# Substitutions in a helical minibinder against a bacterial PurM-like domain

The target, a bacterial PurM-like C-terminal domain-containing protein: MIPDGVSLGADRVREGDAVVVSGTVGDHETAIVIARGELRVAETIESDCAAVHGVARAALAACPDARVMRDPTRGGLATTLNEIAGAAGVGITLDERAVPVRPCVRAVCDILGFDPLYMACEGRVVAIVPEDAAEAVVAAMRAHPLGREAAVIGRVGGRRGVYVRTAVGGVRPLVMLEGAQLPRIC

The starting binder, 66 residues long: QSKREEIRKLIKRFFKNQRKKFEEFIRENKKRGGGEDSERDIRNYLLYLVDRFINFLKYIYKRFLQ

The two are predicted to dock like this:
């Protein structure tokens, strides 16, 4: 996943760094829920790890000084960012309005009471980059077909841990949750 | 009649998932320590859940009562 000659690690994270995601969150697990549930909206999503490498490489080419590059799978952005924040000893605050969520995904999550930030992603990359590189990284990701929805979603700083500034004005913790204890039995 | 039953099922499922989220949050929040920060964090999490419930009600109104 990580190209040769690039040094990444949580220990490189600095206060003020930007958190960038390569695209919308919640798509994969929402598609599964729709396929199993009563909802009629069907969306076919293919996940291609090689294609994710292309978006990651574009971001690293635009910003060789990137701090962290991760693919948020189990536990979604919430788990991935908590692992980074814990390892680096920092705080991370996301802006709820900045996190890209497709309208259909938001609707399903609102109906069922799910949080898209905990949903596993199959074709996304999250990066932590210097503040002054954030626009260049987003632009580089957006130039790639799989990165068209890339956005800055938050910043490093504040209390240790991961938090979300909500649209209603509060700052809630985004805690690391235990995943399923065992594989899902159908 | 049929709408009423469908709404009831959606409400039950929504609250089951909200309760699960809250219980998981409380469990993990205890690991982060206590005091005034913990109380504020719990309050803000409850406000988040209330906001989600309001959005759920907006969906119900638009889907079934409009």
């Amino acid at each position: 996943m990580i190209p040769d000659g690039v040094s990444l690690g949580a220990d490189r994270v600095r206060e003020g760094d930007a958190v960038v995601v390569s695209g919308t969150v919640g798509d994969h697990e929402t598609a599964i829920v729709i396929a199993r549930g009563e909802l009629r909206v069907a969306e076919t999503i293919e996940s291609d790890c090689a294609a994710v490498h292309g978006v990651a490489r574009a971001a690293l080419a635009a910003c060789p000084d990137a701090r962290v590059m991760r693919d948020p799978t189990r536990g979604g952005l919430a788990t991935t960012l908590n692992e980074i924040a814990g390892a680096a000893g920092v705080g991370i605050t996301l802006d709820e309005r900045a996190v890209p969520v497709r309208p259909c995904v938001r609707a399903v999550c609102d109906i069922l009471g799910f949080d898209p930030l905990y949903m596993a992603c199959e074709g996304r990359v999250v990066a932590i980059v210097p503040e002054d590189a954030a626009e260049a990284v987003v632009a580089a990701m957006r130039a790639h077909p799989l990165g068209r929805e890339a956005a800055v979603i938050g910043r490093v700083g504040g209390r240790r841990g991961v938090y979300v500034r909500t649209a209603v004005g509060g700052v809630r913790p985004l805690v690391m949750l235990e995943g399923a204890q065992l594989p899902r039995i159908c | 009649q049929s709408k009423r039953e469908e709404i009831r099922k959606l409400i039950k499922r929504f609250f089951k998932n909200q309760r699960k989220k809250f219980e998981e949050f409380i469990r993990e929040n205890k690991k982060r320590g206590g005091g005034e920060d913990s109380e504020r964090d719990i309050r803000n999490y409850l406000l988040y859940l209330v906001d989600r419930f309001i959005n759920f009600l907006k969906y119900i109104y638009k889907r079934f009562l409009q």

Two binder helices lay across a mixed site. On the target, a helix bearing Asp110, Ile111 and Leu112 led into a loop at Gly113, beside a stretch of strand and loop running from Val168 to Glu178. Charged target residues, including Arg40, Glu96 and Arg159, were scattered around them. All structures here are models, so every effect on binding is a prediction rather than a measurement.

## The central contacts and the end of helix 2

Asn55Val scored below the parent sequence, at this point the starting binder. The asparagine, on helix 2, had only grazed target Asp110, and valine made equally faint contact with Asp110 and Ala107. A polar amide may suit a neighboring carboxylate better, and valine is also a poor helix former.

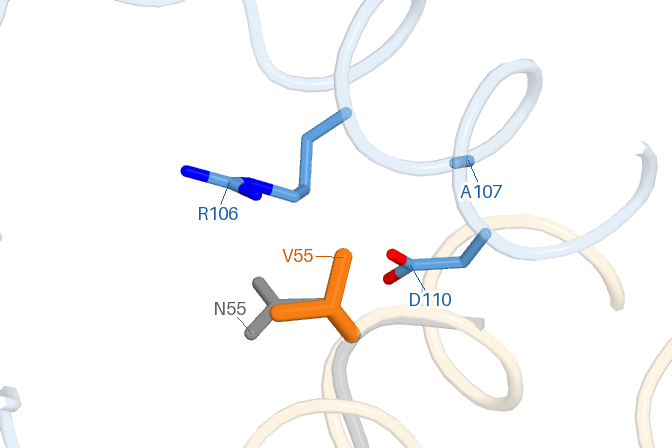
Asn55Val near target Arg106, Ala107 and Asp110, with the old side chain gray, the new one orange and target residues blue. These views use one predicted model apiece and draw its polar contacts as dashes; the text goes by what most predictions agree on, which may be fewer bonds.

Phe14Glu and Lys21Phe, together on helix 1, left predicted affinity about level. Position 14 traded contact with target Gly113 for a salt bridge to Arg184, while position 21 gave up a hydrogen bond to the Gly113 backbone and settled against Tyr118 and Leu177. The binder shifted, and its Asn17 lost a hydrogen bond to the target's Leu112 backbone. Gains and losses may have canceled, and neither substitution was kept.

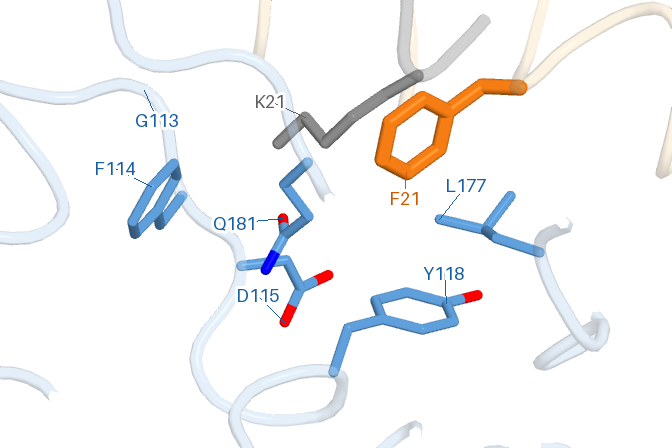
Lys21Phe with target Gly113, Tyr118 and Leu177.

Predicted affinity rose with Asn44Gly and Phe64Tyr, both on helix 2. Asn44 had hydrogen-bonded to the target's Val171 backbone and rested against Arg172, whereas glycine only brushed that region. Neither residue at position 64 held a steady contact. The binder moved, with Asn17 and Gln18 bonding to the backbone of target Ile111 and Asp110, respectively. Removing a side chain may have allowed this reseating, but the two substitutions could not be credited separately. Both entered the parent sequence.

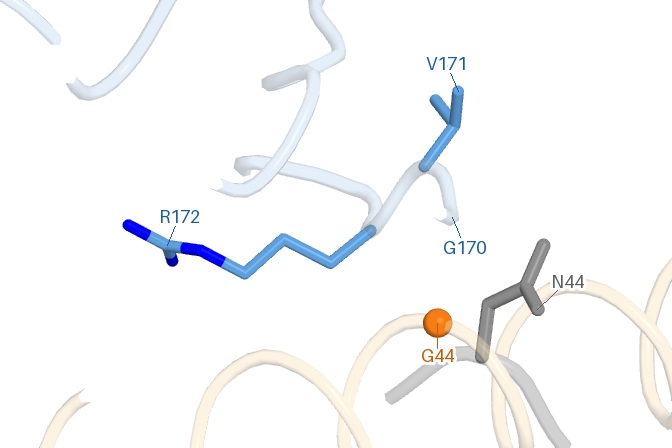
Asn44Gly beside target Gly170, Val171 and Arg172.

Arg63Tyr, near the end of helix 2, scored above that new parent and was carried forward. Arginine had formed a salt bridge with target Glu43. Tyrosine hydrogen-bonded to the same residue and also laid its ring against Val41 and Ala107, so it plausibly helped by combining polar and hydrophobic contact. The binder shifted again, and its Glu6 paired with target Arg40.

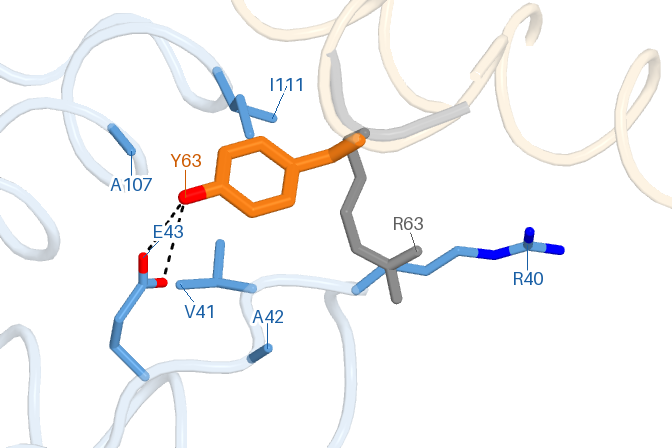
Arg63Tyr among target Arg40, Val41, Glu43 and Ala107.

## Helix 1 along the target's loops

With Asn17Phe and Glu28Thr, predicted affinity fell sharply. Asn17 had hydrogen-bonded to the target's Leu112 backbone and nestled against Gly113 and Phe114. Phenylalanine touched Phe114 and Pro183, but its ring could not supply that bond. Thr28 kept contact with target Val175 and removed a like-charge pairing with Glu178. The lost hydrogen bond is an attractive explanation, although neither substitution was tested alone.

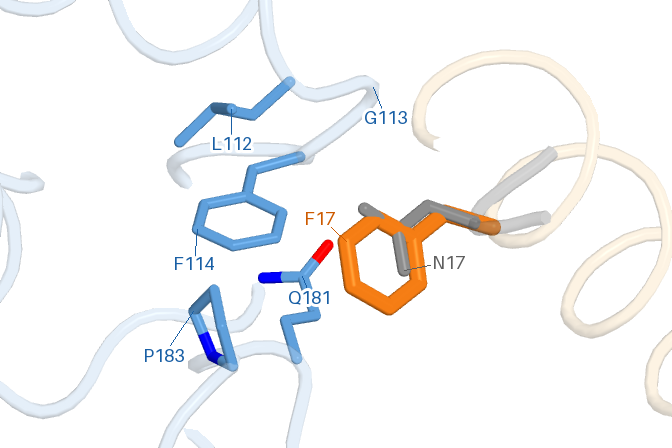
Asn17Phe next to target Leu112, Gly113, Phe114 and Pro183.

The variant with Glu6Ile and Glu24Asn scored much like the parent sequence, which was retained. Isoleucine lost the salt bridge to target Arg40 and found no lasting partner. Asn24 kept glutamate's contact with target Leu177 and added hydrogen bonds to the backbone of Met176 and Glu178. A loss at one position may have offset a gain at the other.

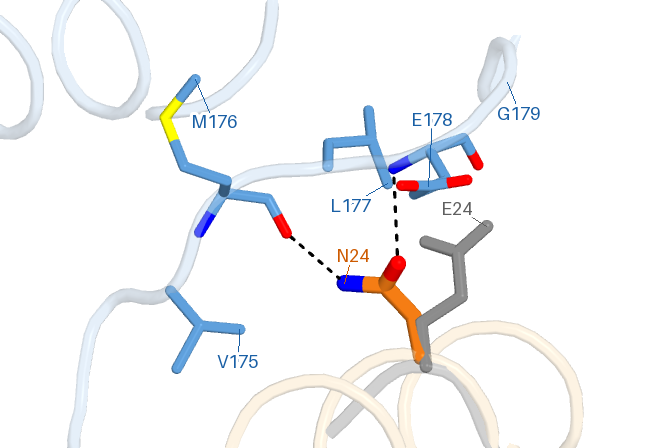
Glu24Asn beside target Met176, Leu177 and Glu178.

Arg13Ile made no appreciable difference to predicted affinity and was not adopted. Arginine had formed a salt bridge with target Glu38 while leaning on Leu112. Isoleucine preserved the Leu112 contact and reached Ile185, so hydrophobic packing apparently could stand in for the charge pair.

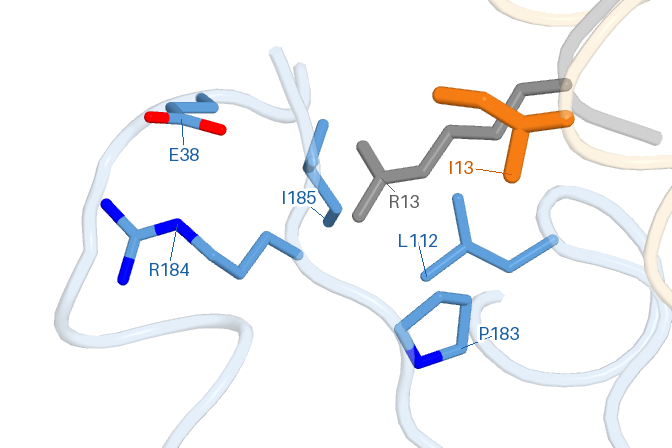
Arg13Ile with target Glu38, Leu112 and Ile185.

## Around target Arg172, Ile111 and Val168

Tyr48Asn scored far below the parent sequence. The tyrosine, in the middle of helix 2, had lain against target Arg172, whose long, flat-ended side chain pairs well with aromatic rings. The shorter asparagine lost that contact and only skimmed Ala167 and Val168, and the binder shifted. The ring probably helped to seat this helix.

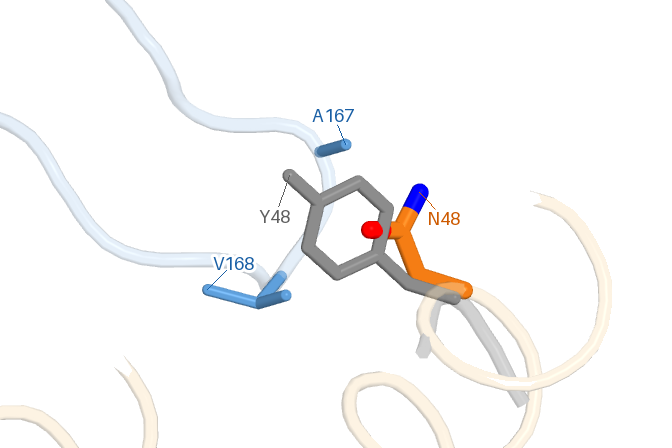
Tyr48Asn near target Ala167 and Val168.

Predicted affinity also fell with Leu10Gln on helix 1. Leucine had fitted against target Ile111, whereas glutamine made only glancing contact with Leu39, Ile111 and Leu112. The salt bridge from binder Glu6 to target Arg40 disappeared too. A polar amide was likely a poor match for this hydrophobic patch.

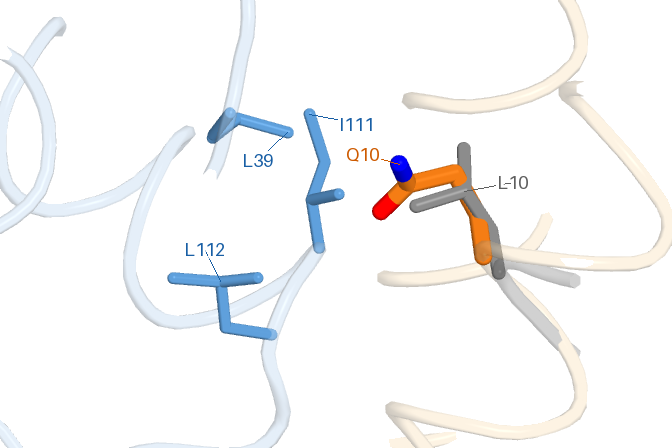
Leu10Gln facing target Leu39, Ile111 and Leu112.

The same exchange on helix 2, Leu47Gln, left predicted affinity essentially unchanged, and the parent sequence stood. Leucine's contact with target Val168 gave way to a faint one with Gly170, while binder Gln18 and Lys21 gained contacts elsewhere. Either the Val168 contact contributed little or those gains compensated.

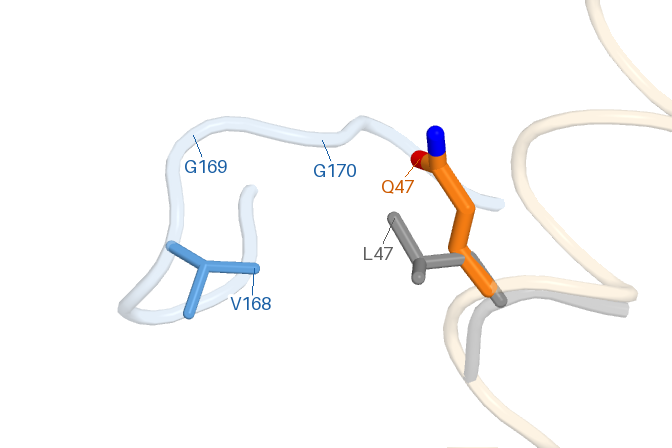
Leu47Gln by target Val168, Gly169 and Gly170.

## Charged positions on both helices

Glu6Ala combined with Glu28Gln scored below the parent sequence. Alanine gave up the salt bridge to target Arg40, and binder Tyr63 lost its hold on target Val41 and Glu43. Gln28 stayed against target Val175 without glutamate's like-charge pairing with Glu178. Any relief from that repulsion was apparently too small, though the separate costs remained unresolved.

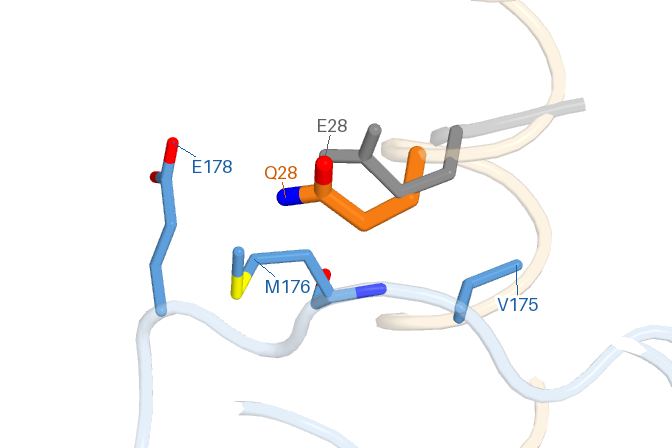
Glu28Gln near target Val175, Met176 and Glu178.

A steep fall in predicted affinity followed Asp37Thr and Arg52Phe, both on helix 2. In the parent sequence, Asp37 had only just reached target Arg159, while Arg52 formed salt bridges with Glu96 and Asp110 despite sitting near Arg106. The variant could not be placed reliably on the target, so its contacts were unknown. Removing a positive charge from between those carboxylates is the likelier cause, but it was not isolated.

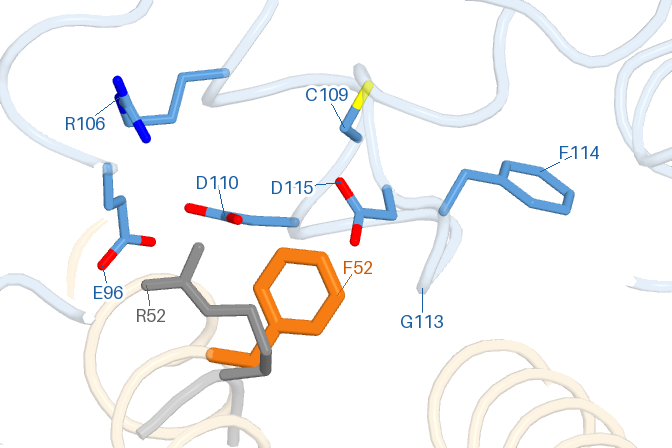
Arg52Phe with target Glu96, Arg106 and Asp110.

Arg13Ile paired with Asp37Tyr scored below the parent sequence. Ile13 rested on target Ile111, replacing arginine's contacts with Glu38 and Leu112. Tyr37 left Arg159 for target Pro173 and Val175. The binder shifted, and its Lys21 lost the hydrogen bond to the target's Gly113 backbone. Because Arg13Ile alone had been neutral, the cost probably came from the bulky tyrosine or from the combination.

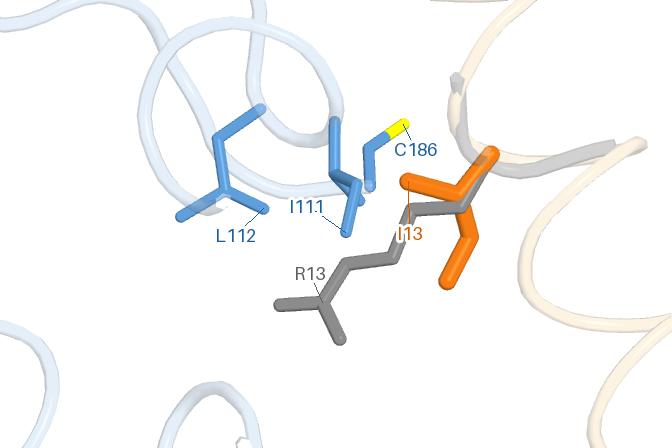
Arg13Ile beside target Ile111, Leu112 and Cys186.

## Contacts near target Ile111, Glu178 and Arg172

Predicted affinity fell with Leu10Met. Methionine touched target Ile111 just as leucine had, so the local contacts did not explain the result. Farther away, binder Tyr59 lost target Arg106 and binder Tyr63 lost Val41. Taken with the glutamine variant, this suggested that leucine's branched shape mattered as well as its hydrophobicity.

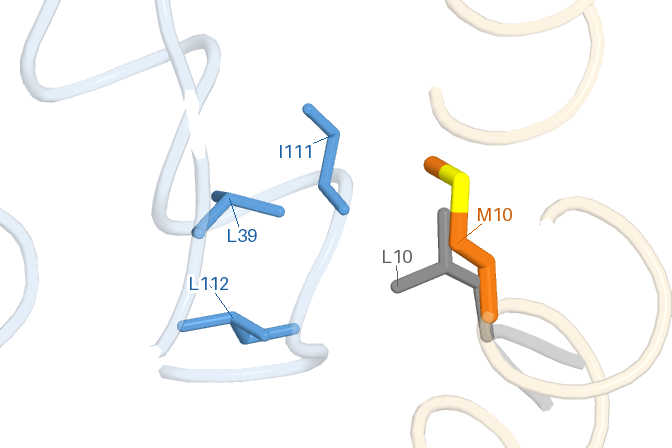
Leu10Met against target Leu39, Ile111 and Leu112.

Glu24Asn on its own scored above the parent sequence and was kept. Glutamate's contact with target Leu177 was replaced by hydrogen bonds to the backbone of Met176 and Glu178. An amide can both donate and accept hydrogen bonds, which suits exposed loop backbone, and it brings no negative charge toward Glu178. This result also implied that Glu6Ile had masked the benefit in the earlier pair.

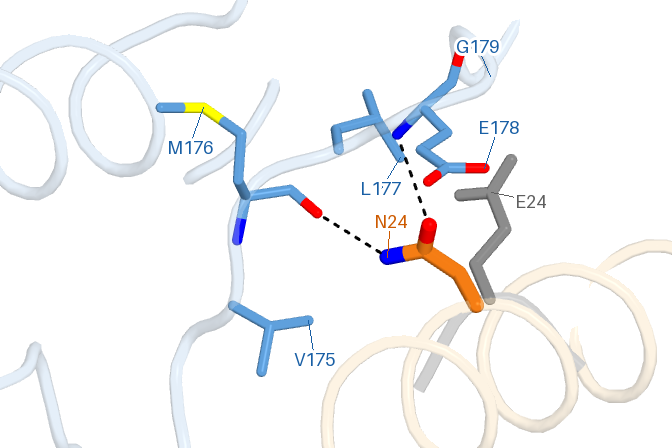
Glu24Asn along the target loop from Val175 to Gly179.

Tyr45Asp brought a large drop in predicted affinity. Like Tyr48, this helix 2 tyrosine had rested on target Arg172. Aspartate scarcely reached Arg172 or Pro173 and formed no salt bridge, and binder Phe25 lost its contact with target Pro173. A broad ring evidently suited this arginine better than a short side chain of opposite charge.

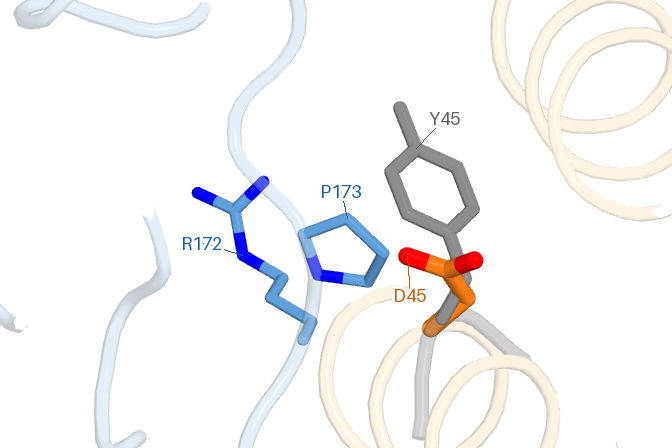
Tyr45Asp next to target Arg172 and Pro173.

## The resulting interface

The best design carried Glu24Asn, Asn44Gly, Arg63Tyr and Phe64Tyr. It scored far above the starting binder, with a confidently modeled interface in which Tyr64 now hydrogen-bonded to the target's Arg40 backbone.

Its sequence: QSKREEIRKLIKRFFKNQRKKFENFIRENKKRGGGEDSERDIRGYLLYLVDRFINFLKYIYKYYLQ

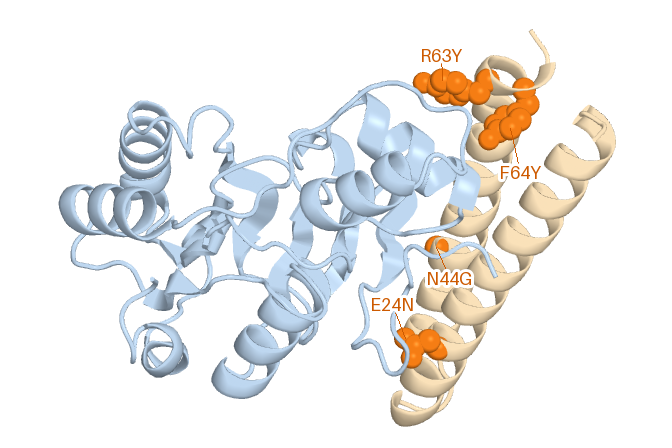
The whole final complex, with the target pale blue, the binder pale orange and the side chains that differ from the start as orange spheres.

The predictions favored aromatic rings at binder positions 45 and 48 against target Arg172, and leucine at position 10 against Ile111. They also favored side chains that hydrogen-bonded to the target: tyrosine at 63, which covered Val41 and Ala107 as well, and asparagine at 24, facing the backbone of Met176 and Glu178. Evidence from paired substitutions, and therefore less certain, supported binder Asn17 at the target's Leu112 backbone, Arg52 near Asp110, Glu6 opposite Arg40, and Gly44 together with Tyr64.

Binder positions 13 and 47 tolerated the replacements tried. The models argued against short polar residues in place of the tyrosines on target Arg172, glutamine or methionine at binder position 10, valine at 55 and, more tentatively, bulky rings at 17, 37 and 52.